User: The target is an HD domain-containing protein from Evansella.

Target sequence: MNFEKLHHAVIFATHAHRHQNRKTENVPYITHPYTAALFAIPYVEKEAFTEDEKTDIITAIILHDVWEDTDTLLSTIEERFGKLVSQLVKGASESDKTLPWLERKQETIHKLNGATLAQKYVICADKIHNLTSIIQSDEFSTGEIWKYFKSEKDLQRWYYESIYVALIDGTSENHLFFERLKKLIDKAFTS

Starting binder sequence: MSNLSDAEVRRLLRRIGQLDLDIARENDFTDGQKQLAIDAFEAIVGQYGNPSYFSIFREFERRIR

Co-folded model of the target and the binder:
Amino acid sequence: MNFEKLHHAVIFATHAHRHQNRKTENVPYITHPYTAALFAIPYVEKEAFTEDEKTDIITAIILHDVWEDTDTLLSTIEERFGKLVSQLVKGASESDKTLPWLERKQETIHKLNGATLAQKYVICADKIHNLTSIIQSDEFSTGEIWKYFKSEKDLQRWYYESIYVALIDGTSENHLFFERLKKLIDKAFTS
Amino acid sequence: MSNLSDAEVRRLLRRIGQLDLDIARENDFTDGQKQLAIDAFEAIVGQYGNPSYFSIFREFERRIR
Repeated sequence: MNFEKLHHAVIFATHAHRHQNRKTENVPYITHPYTAALFAIPYVEKEAFTEDEKTDIITAIILHDVWEDTDTLLSTIEERFGKLVSQLVKGASESDKTLPWLERKQETIHKLNGATLAQKYVICADKIHNLTSIIQSDEFSTGEIWKYFKSEKDLQRWYYESIYVALIDGTSENHLFFERLKKLIDKAFTS
Repeated sequence: MSNLSDAEVRRLLRRIGQLDLDIARENDFTDGQKQLAIDAFEAIVGQYGNPSYFSIFREFERRIR
């Protein structure tokens, strides 16, 4: 894995997200792509990717919201980090944030149909961190996170379960990274 | 901008650092993987713009190595 390229991705993403916070935790947004990348590293290293592909998958996880959430052009990502990274970032981005929630999530689920293993890793890393953030929140530890919004819990569970089904669809192998997501889904939604 | 108090920021930074440390330890990170985690946490701490928060970063760096 090329750690010089990964370091440049960290610097680039830090600058791109400098004015952004995560809505759920009110912390700097940059915490999300970094932790998502850390979750993915040991699983990506064990896969039959080339060393360049391993680097580019982790780079794409670091950068995965840069195009969606900042003024950064996708062409800038391609120029600086290469075509595979820009394609993976594009595949992780919603095409129209003005659409209703269900349509946007159905688009993400649909994109996983026929997606490459590399693309599936980028999307899985994002979902693992989102669920980890939920599980580690104060509201979850007190049992209050779903107290008032049962229909939102059911919709969120539907979404994450649909992602998992789409991740494993068309694979002949059991991928431990996708099974980690499954365990988090069960933990987040059975309490 | 964050509306969090100094104490709340320190608590969140230590929680993020502990999560990252647990991931690194559970997966036996190489020196290169540890360095990526160190660089990432330094960038997170630096986003708050308060030099006193670097003590939290230095504690993380010491524990991950």

Model: The structures and binding effects discussed here may be plausible, but all are computed and none is measured.

User: What does L36A, in the binder's second helix, do?

Model: Predicted binding is weaker. Alanine trims away most of a hydrophobic side chain, but neither this design nor the starting binder is placed reliably on the target, so contacts cannot explain the result.

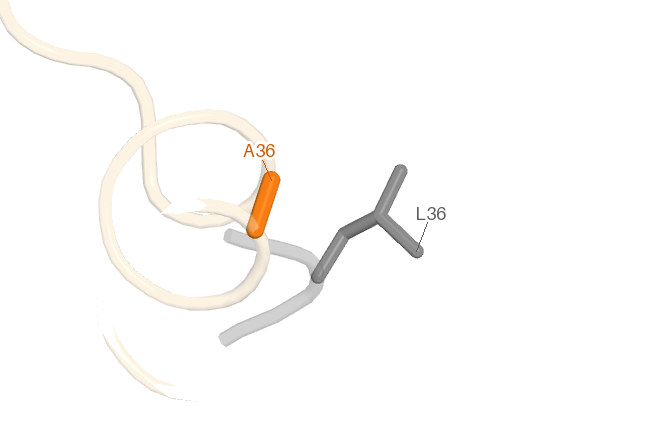
L36A, with the old binder overlaid on the new pose, the old side chain gray and the new one orange; target residues, blue in these close-ups, are too distant to appear. Each close-up shows one of several predicted models, with close polar atoms joined by dashes; the description keeps to bonds found in a majority of the models.

User: What about M1L/R11L/I23M/A37N?

Model: The calculation disfavors it. The mutations span the N-terminus and both helices, and with the binding mode still uncertain, none can be singled out.

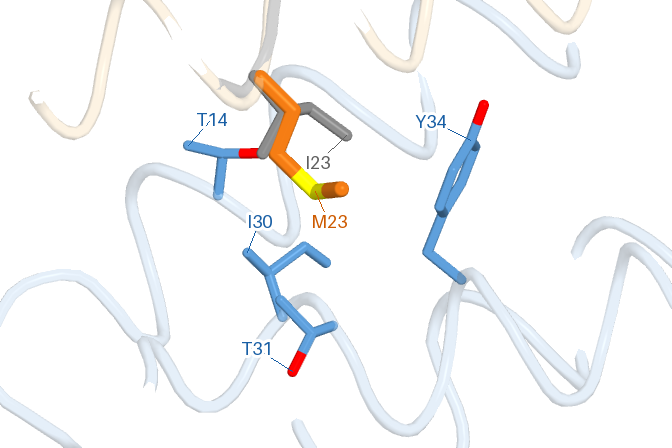
I23M near target T14, I30, T31 and Y34, with the old binder overlaid on the new pose.

User: And I23R?

Model: This is disfavored too. A charge replaces a hydrophobic side chain in the first helix, with no dependable contacts to interpret.

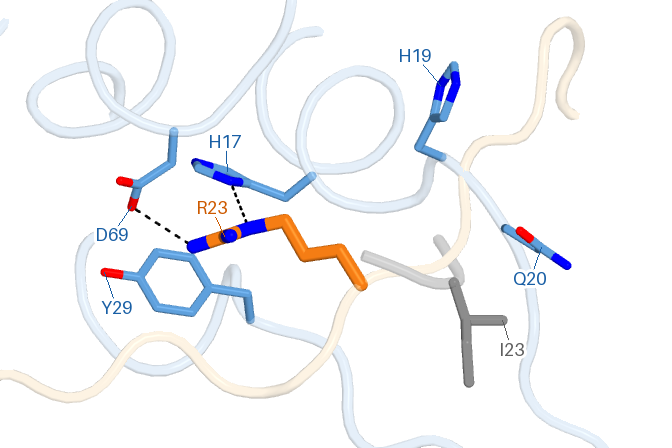
I23R near target H17, H19, Q20, Y29 and D69, with the old binder overlaid on the new pose.

User: How does S2Q fare?

Model: It weakens predicted binding. The longer polar side chain in the N-terminal loop leaves the binder's placement unresolved.

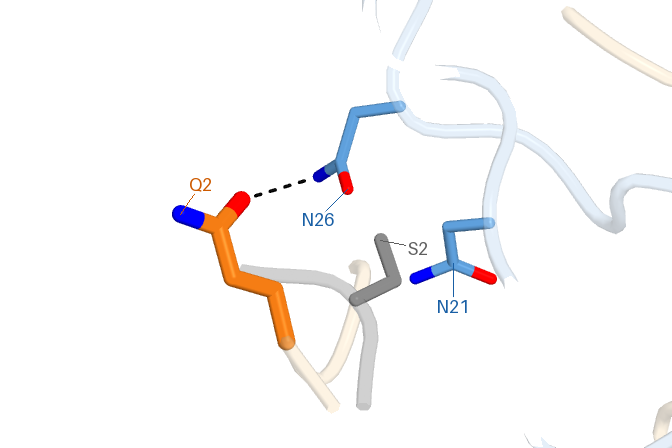
S2Q near target N21 and N26.

User: What about F29L, between the helices?

Model: The calculation disfavors it. Leucine stays hydrophobic while giving up the aromatic ring, but there is no trustworthy interface to show why that matters.

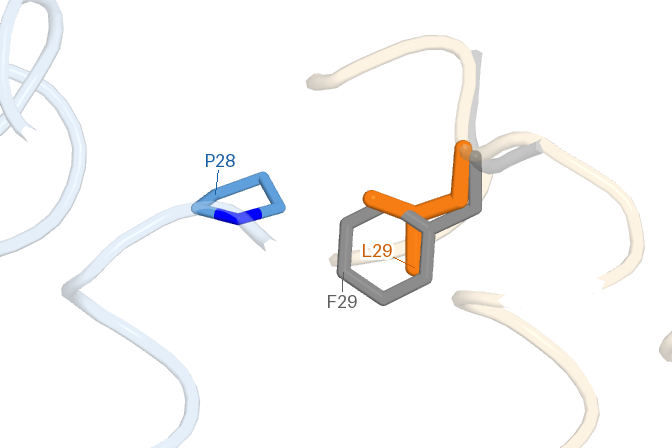
F29L near target P28, with the old binder overlaid on the new pose.

User: What does L19E/I23V/A43G/I44L do?

Model: Predicted binding is weaker. The first helix gains a charge and both helices have nonpolar side chains altered, yet the binder finds no definite site.

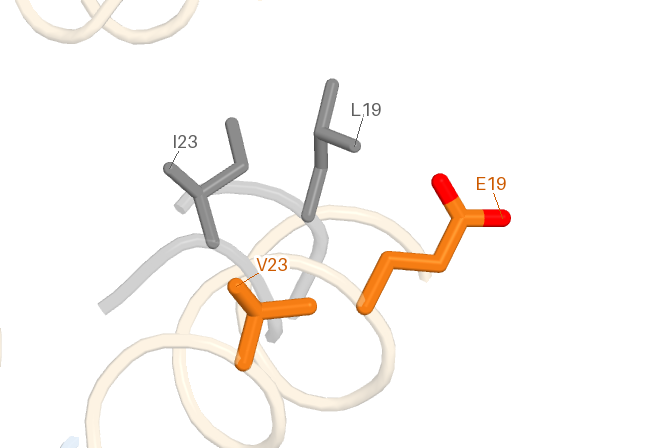
L19E and I23V, with the old binder overlaid on the new pose and no target residue close enough to draw.

User: And A43G alone?

Model: It is disfavored. Glycine may loosen the second helix, though no reliable contacts support that explanation. The starting sequence remains the best design so far.

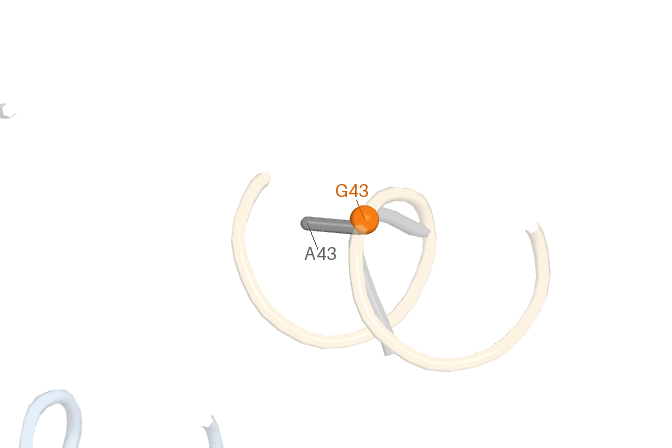
A43G, with the old binder overlaid on the new pose and no target residue close enough to draw.

User: What happens with Q33Y?

Model: Predicted binding is much stronger, and the binder now takes a well-defined position. Y33, in the second helix, rests against target M1, F3, I41 and E45 and hydrogen-bonds to E45. Tyrosine probably suits this spot because its ring covers nonpolar surface while its hydroxyl can reach the acid. This becomes the best design so far.

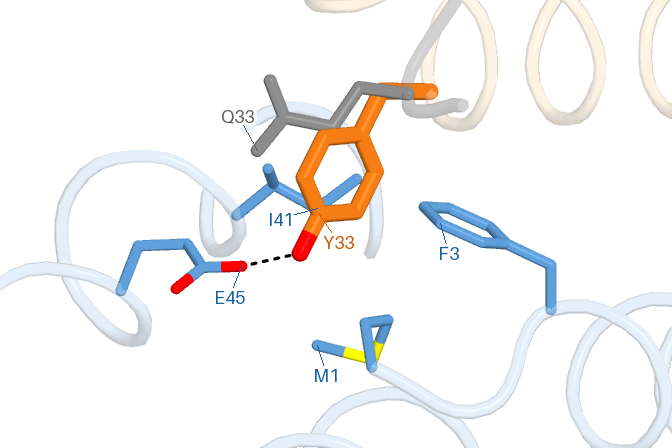
Q33Y with target M1, F3, I41 and E45.

User: What does R15L do on that background?

Model: The calculation strongly disfavors it. R15, in the first helix, forms a salt bridge with target D138 and a hydrogen bond to the backbone of Q136. Leucine can do neither, and the placement becomes uncertain, suggesting that these links help hold this version of the binder.

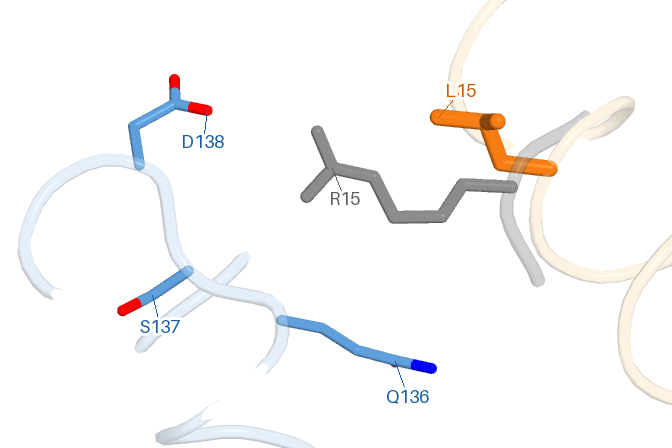
R15L with target Q136, S137 and D138.

User: And M1K/N3D/R11I/A37S?

Model: Predicted binding is far weaker. Binder position 1 still has no steady contact, D3 loses a faint touch on target N26, and I11 gives up the salt bridge to D138. S37 trades packing against target L38 for hydrogen bonds to Y34. Binder R15, L19 and Q47 also lose contacts with target Q136, T132 and I30, respectively. The losses seem to outweigh the new bonds, but no single mutation can be blamed.

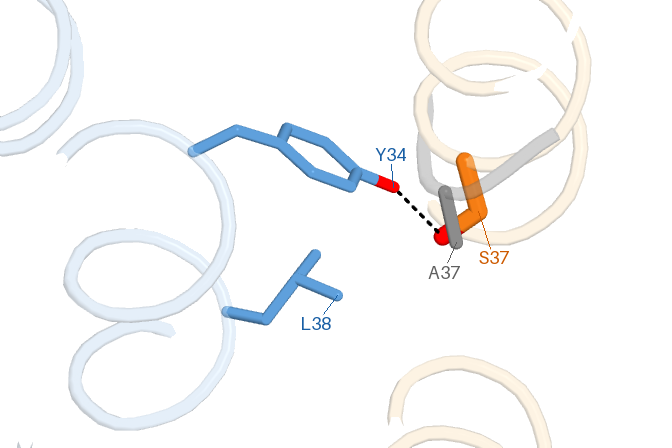
A37S with target Y34 and L38.

User: What about L36T?

Model: It is heavily disfavored. Binder L36 lies against target L6, whereas with threonine there is no settled binding mode. A shorter, more polar side chain probably covers that hydrophobic spot poorly.

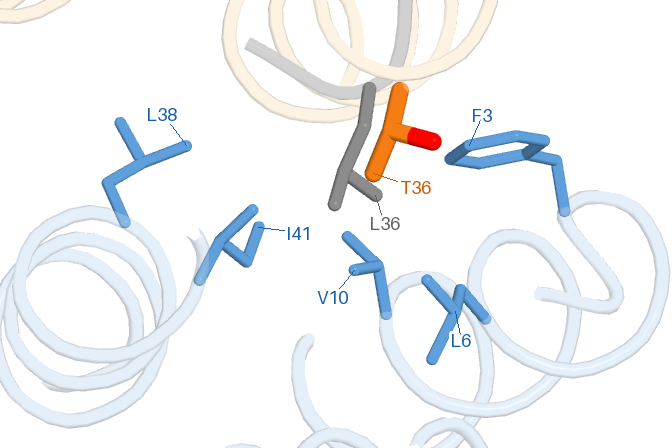
L36T with target F3, L6, V10, L38 and I41.

User: How does D39W fare?

Model: The calculation favors it. In the second helix, D39 hydrogen-bonds to target H7, while W39 lies against both H7 and F3. The gain could come from aromatic contact or from removing a charge beside nonpolar surface. The best design so far is now Q33Y/D39W.

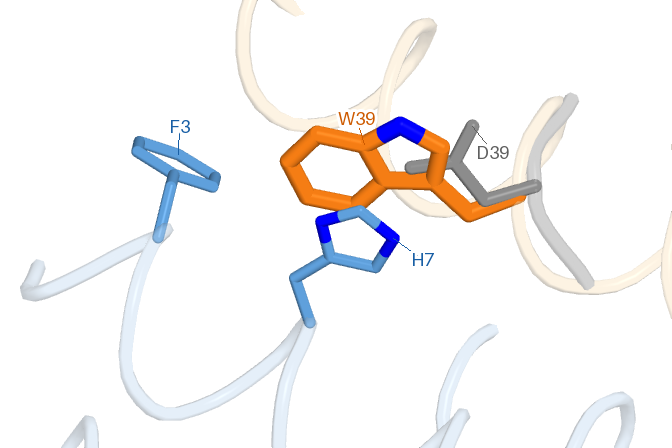
D39W with target F3 and H7.

User: What does R11M/I23V/F29Y/A37G do?

Model: Predicted binding drops sharply, and the placement is no longer reliable. Beforehand, binder R11 pairs with target D138, while I23, F29 and A37 all touch target L38, with I23 also reaching F39 and F29 reaching I41. Shrinking side chains and adding a hydroxyl around this hydrophobic patch may be costly, but that cannot be separated from the lost charge.

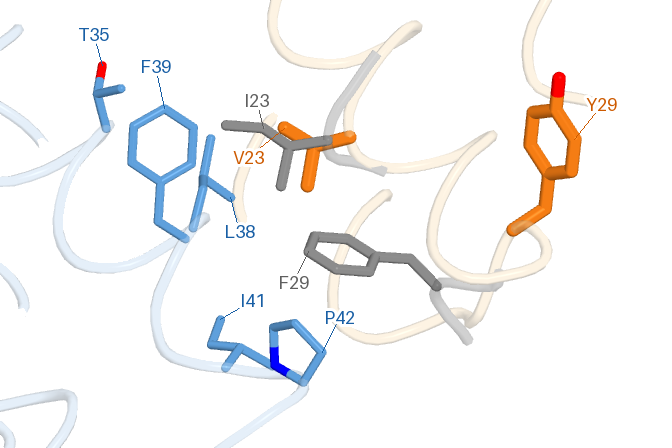
I23V and F29Y with target T35, L38, F39, I41 and P42.

User: And Y48K?

Model: The calculation disfavors it by a wide margin. Y48, in the second helix, sits against target P28, and with lysine the binder has no clear position. Aromatic rings stack well on proline, which a flexible, charged side chain probably cannot imitate.

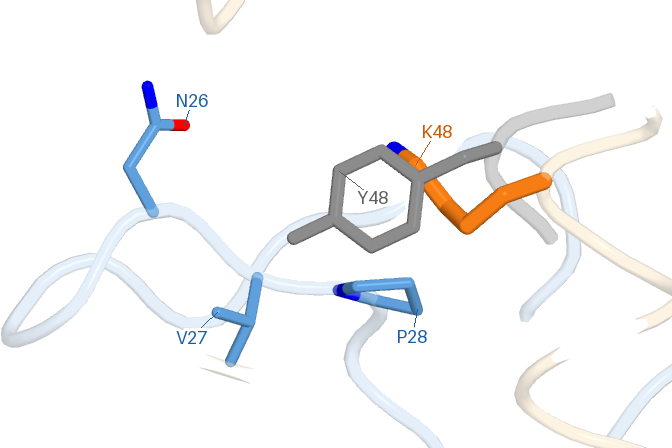
Y48K with target N26, V27 and P28.

User: What about M1N/F29W/Y33L/A40Y?

Model: Predicted binding is much weaker, with no dependable interface left. Binder M1 had touched target N21, F29 had touched L38 and I41, and A40 had touched Y34. Leucine at 33 cannot keep the hydrogen bond to target E45, and the larger rings at 29 and 40 may crowd the interface, though neither explanation is tested alone.

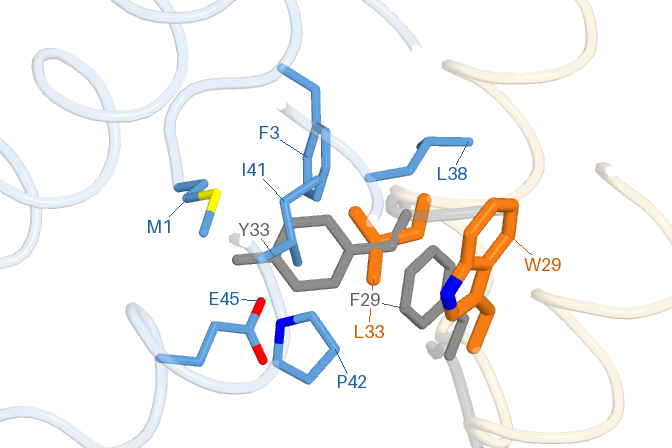
Y33L and F29W with target M1, F3, L38, I41, P42 and E45.

User: What happens with M1L/L12Q/D20Y/A40M?

Model: Predicted binding is stronger. Binder L1 keeps target N21 and adds V27 and P28. In the first helix, Q12 retains contact with target V27 and gains hydrogen bonds to the backbone of E25 and N26. Y20 preserves the aspartate's hydrogen bond to target T35 and contact with L38, while also lying against T35 and bonding to its backbone. M40 reaches beyond target Y34 to V10, L38 and I62.

Binder R11 and R15 lose their salt bridges to target D138, and I16 leaves V27, so those links appear dispensable here. Fuller packing and new hydrogen bonds plausibly compensate, but the credit belongs to the group. All four mutations join the best design so far.

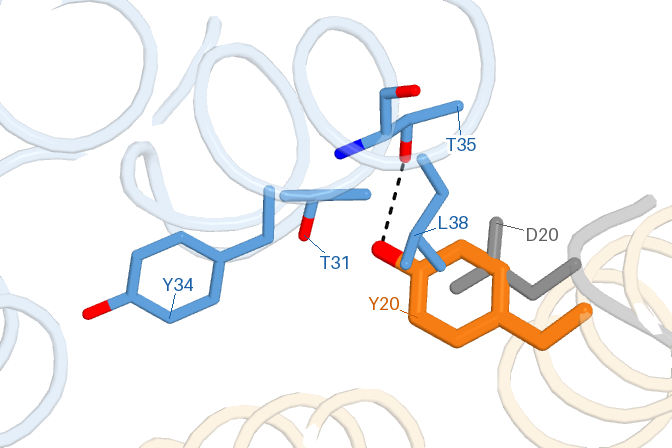
D20Y with target T31, Y34, T35 and L38.

User: And L36E?

Model: It is disfavored. Glutamate leaves target L6 to touch and hydrogen-bond with H7. Elsewhere, binder Y20 and A37 gain contacts with target Y34, and M40 with I30, but I16 loses T31, A37 loses L38, and Y20 loses its bond to the T35 backbone. Together with the alanine and threonine results, this suggests that position 36 needs a sizable nonpolar side chain.

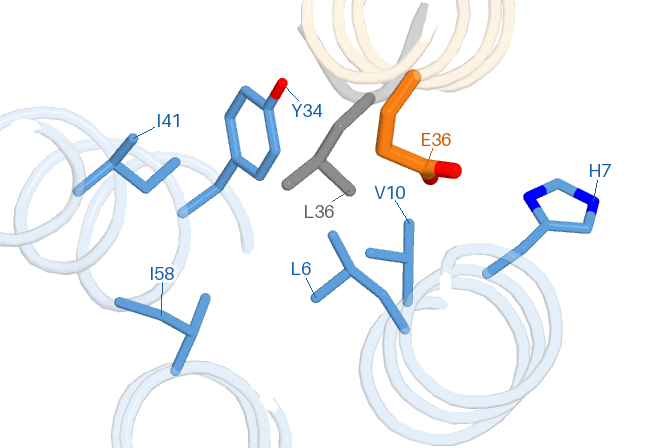
L36E with target L6, H7, V10, Y34, I41 and I58.

User: What does W39S do?

Model: Predicted binding is essentially unchanged. Serine gives up the ring's contacts with target F3 and H7 and hydrogen-bonds to H7, as aspartate did. The earlier gain may therefore owe more to removing the charge than to adding the ring, although the backgrounds differ. W39 stays.

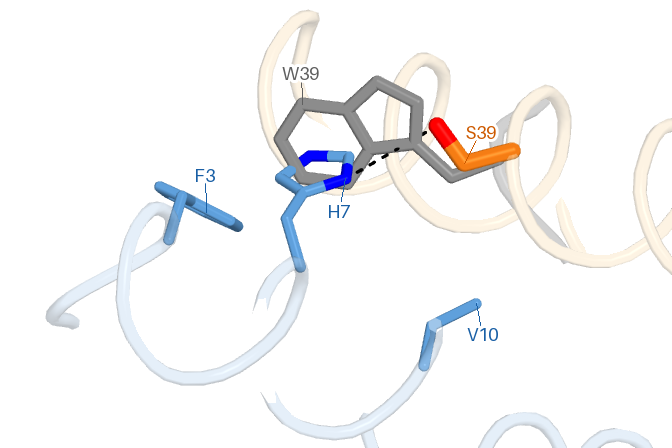
W39S with target F3, H7 and V10.

User: Which design is best overall?

Model: It is M1L/L12Q/D20Y/Q33Y/D39W/A40M, which has a confidently modelled interface and far stronger predicted binding than the start.

Final binder sequence: LSNLSDAEVRRQLRRIGQLYLDIARENDFTDGYKQLAIWMFEAIVGQYGNPSYFSIFREFERRIR

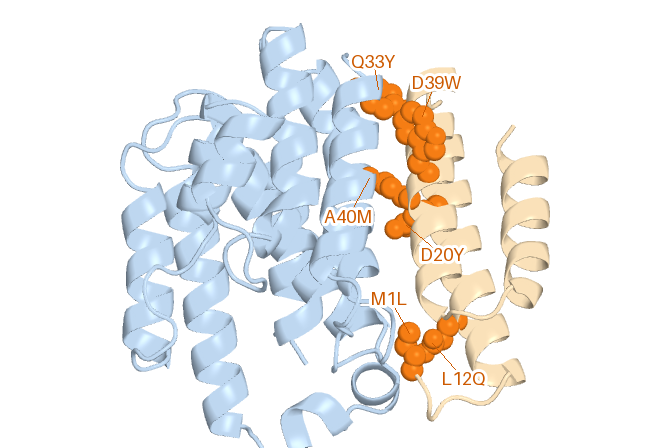
The whole final complex, with the target pale blue, the binder pale orange and side chains that differ from the start as orange spheres.

User: What does this target want from a binder?

Model: The predictions favor hydrophobic coverage of the target's helices, supported by hydrogen bonds. The clearest single mutations point to tyrosine at binder position 33, reaching target F3, I41 and E45, leucine at 36 against target L6, and an aromatic ring at 48 against target P28.

Nonpolar binder residues L19, I23, F29 and A37 cover the patch formed by target L38, F39 and I41, while I44 meets I30, T31 and Y34. Favored as a group are leucine at binder position 1 and hydrogen-bonding glutamine at 12 along the target's N21–P28 loop, tyrosine at 20 beside target T35, and methionine at 40 reaching target V10 and I62. Position 39 accepts tryptophan or serine.

The calculation argues against small or polar side chains at 36, lysine at 48 and aspartate at 39. It also disfavors leucine at 15, at least while R15 pairs with target D138. New hydrogen bonds that come at the expense of hydrophobic packing bring no predicted gain in these designs.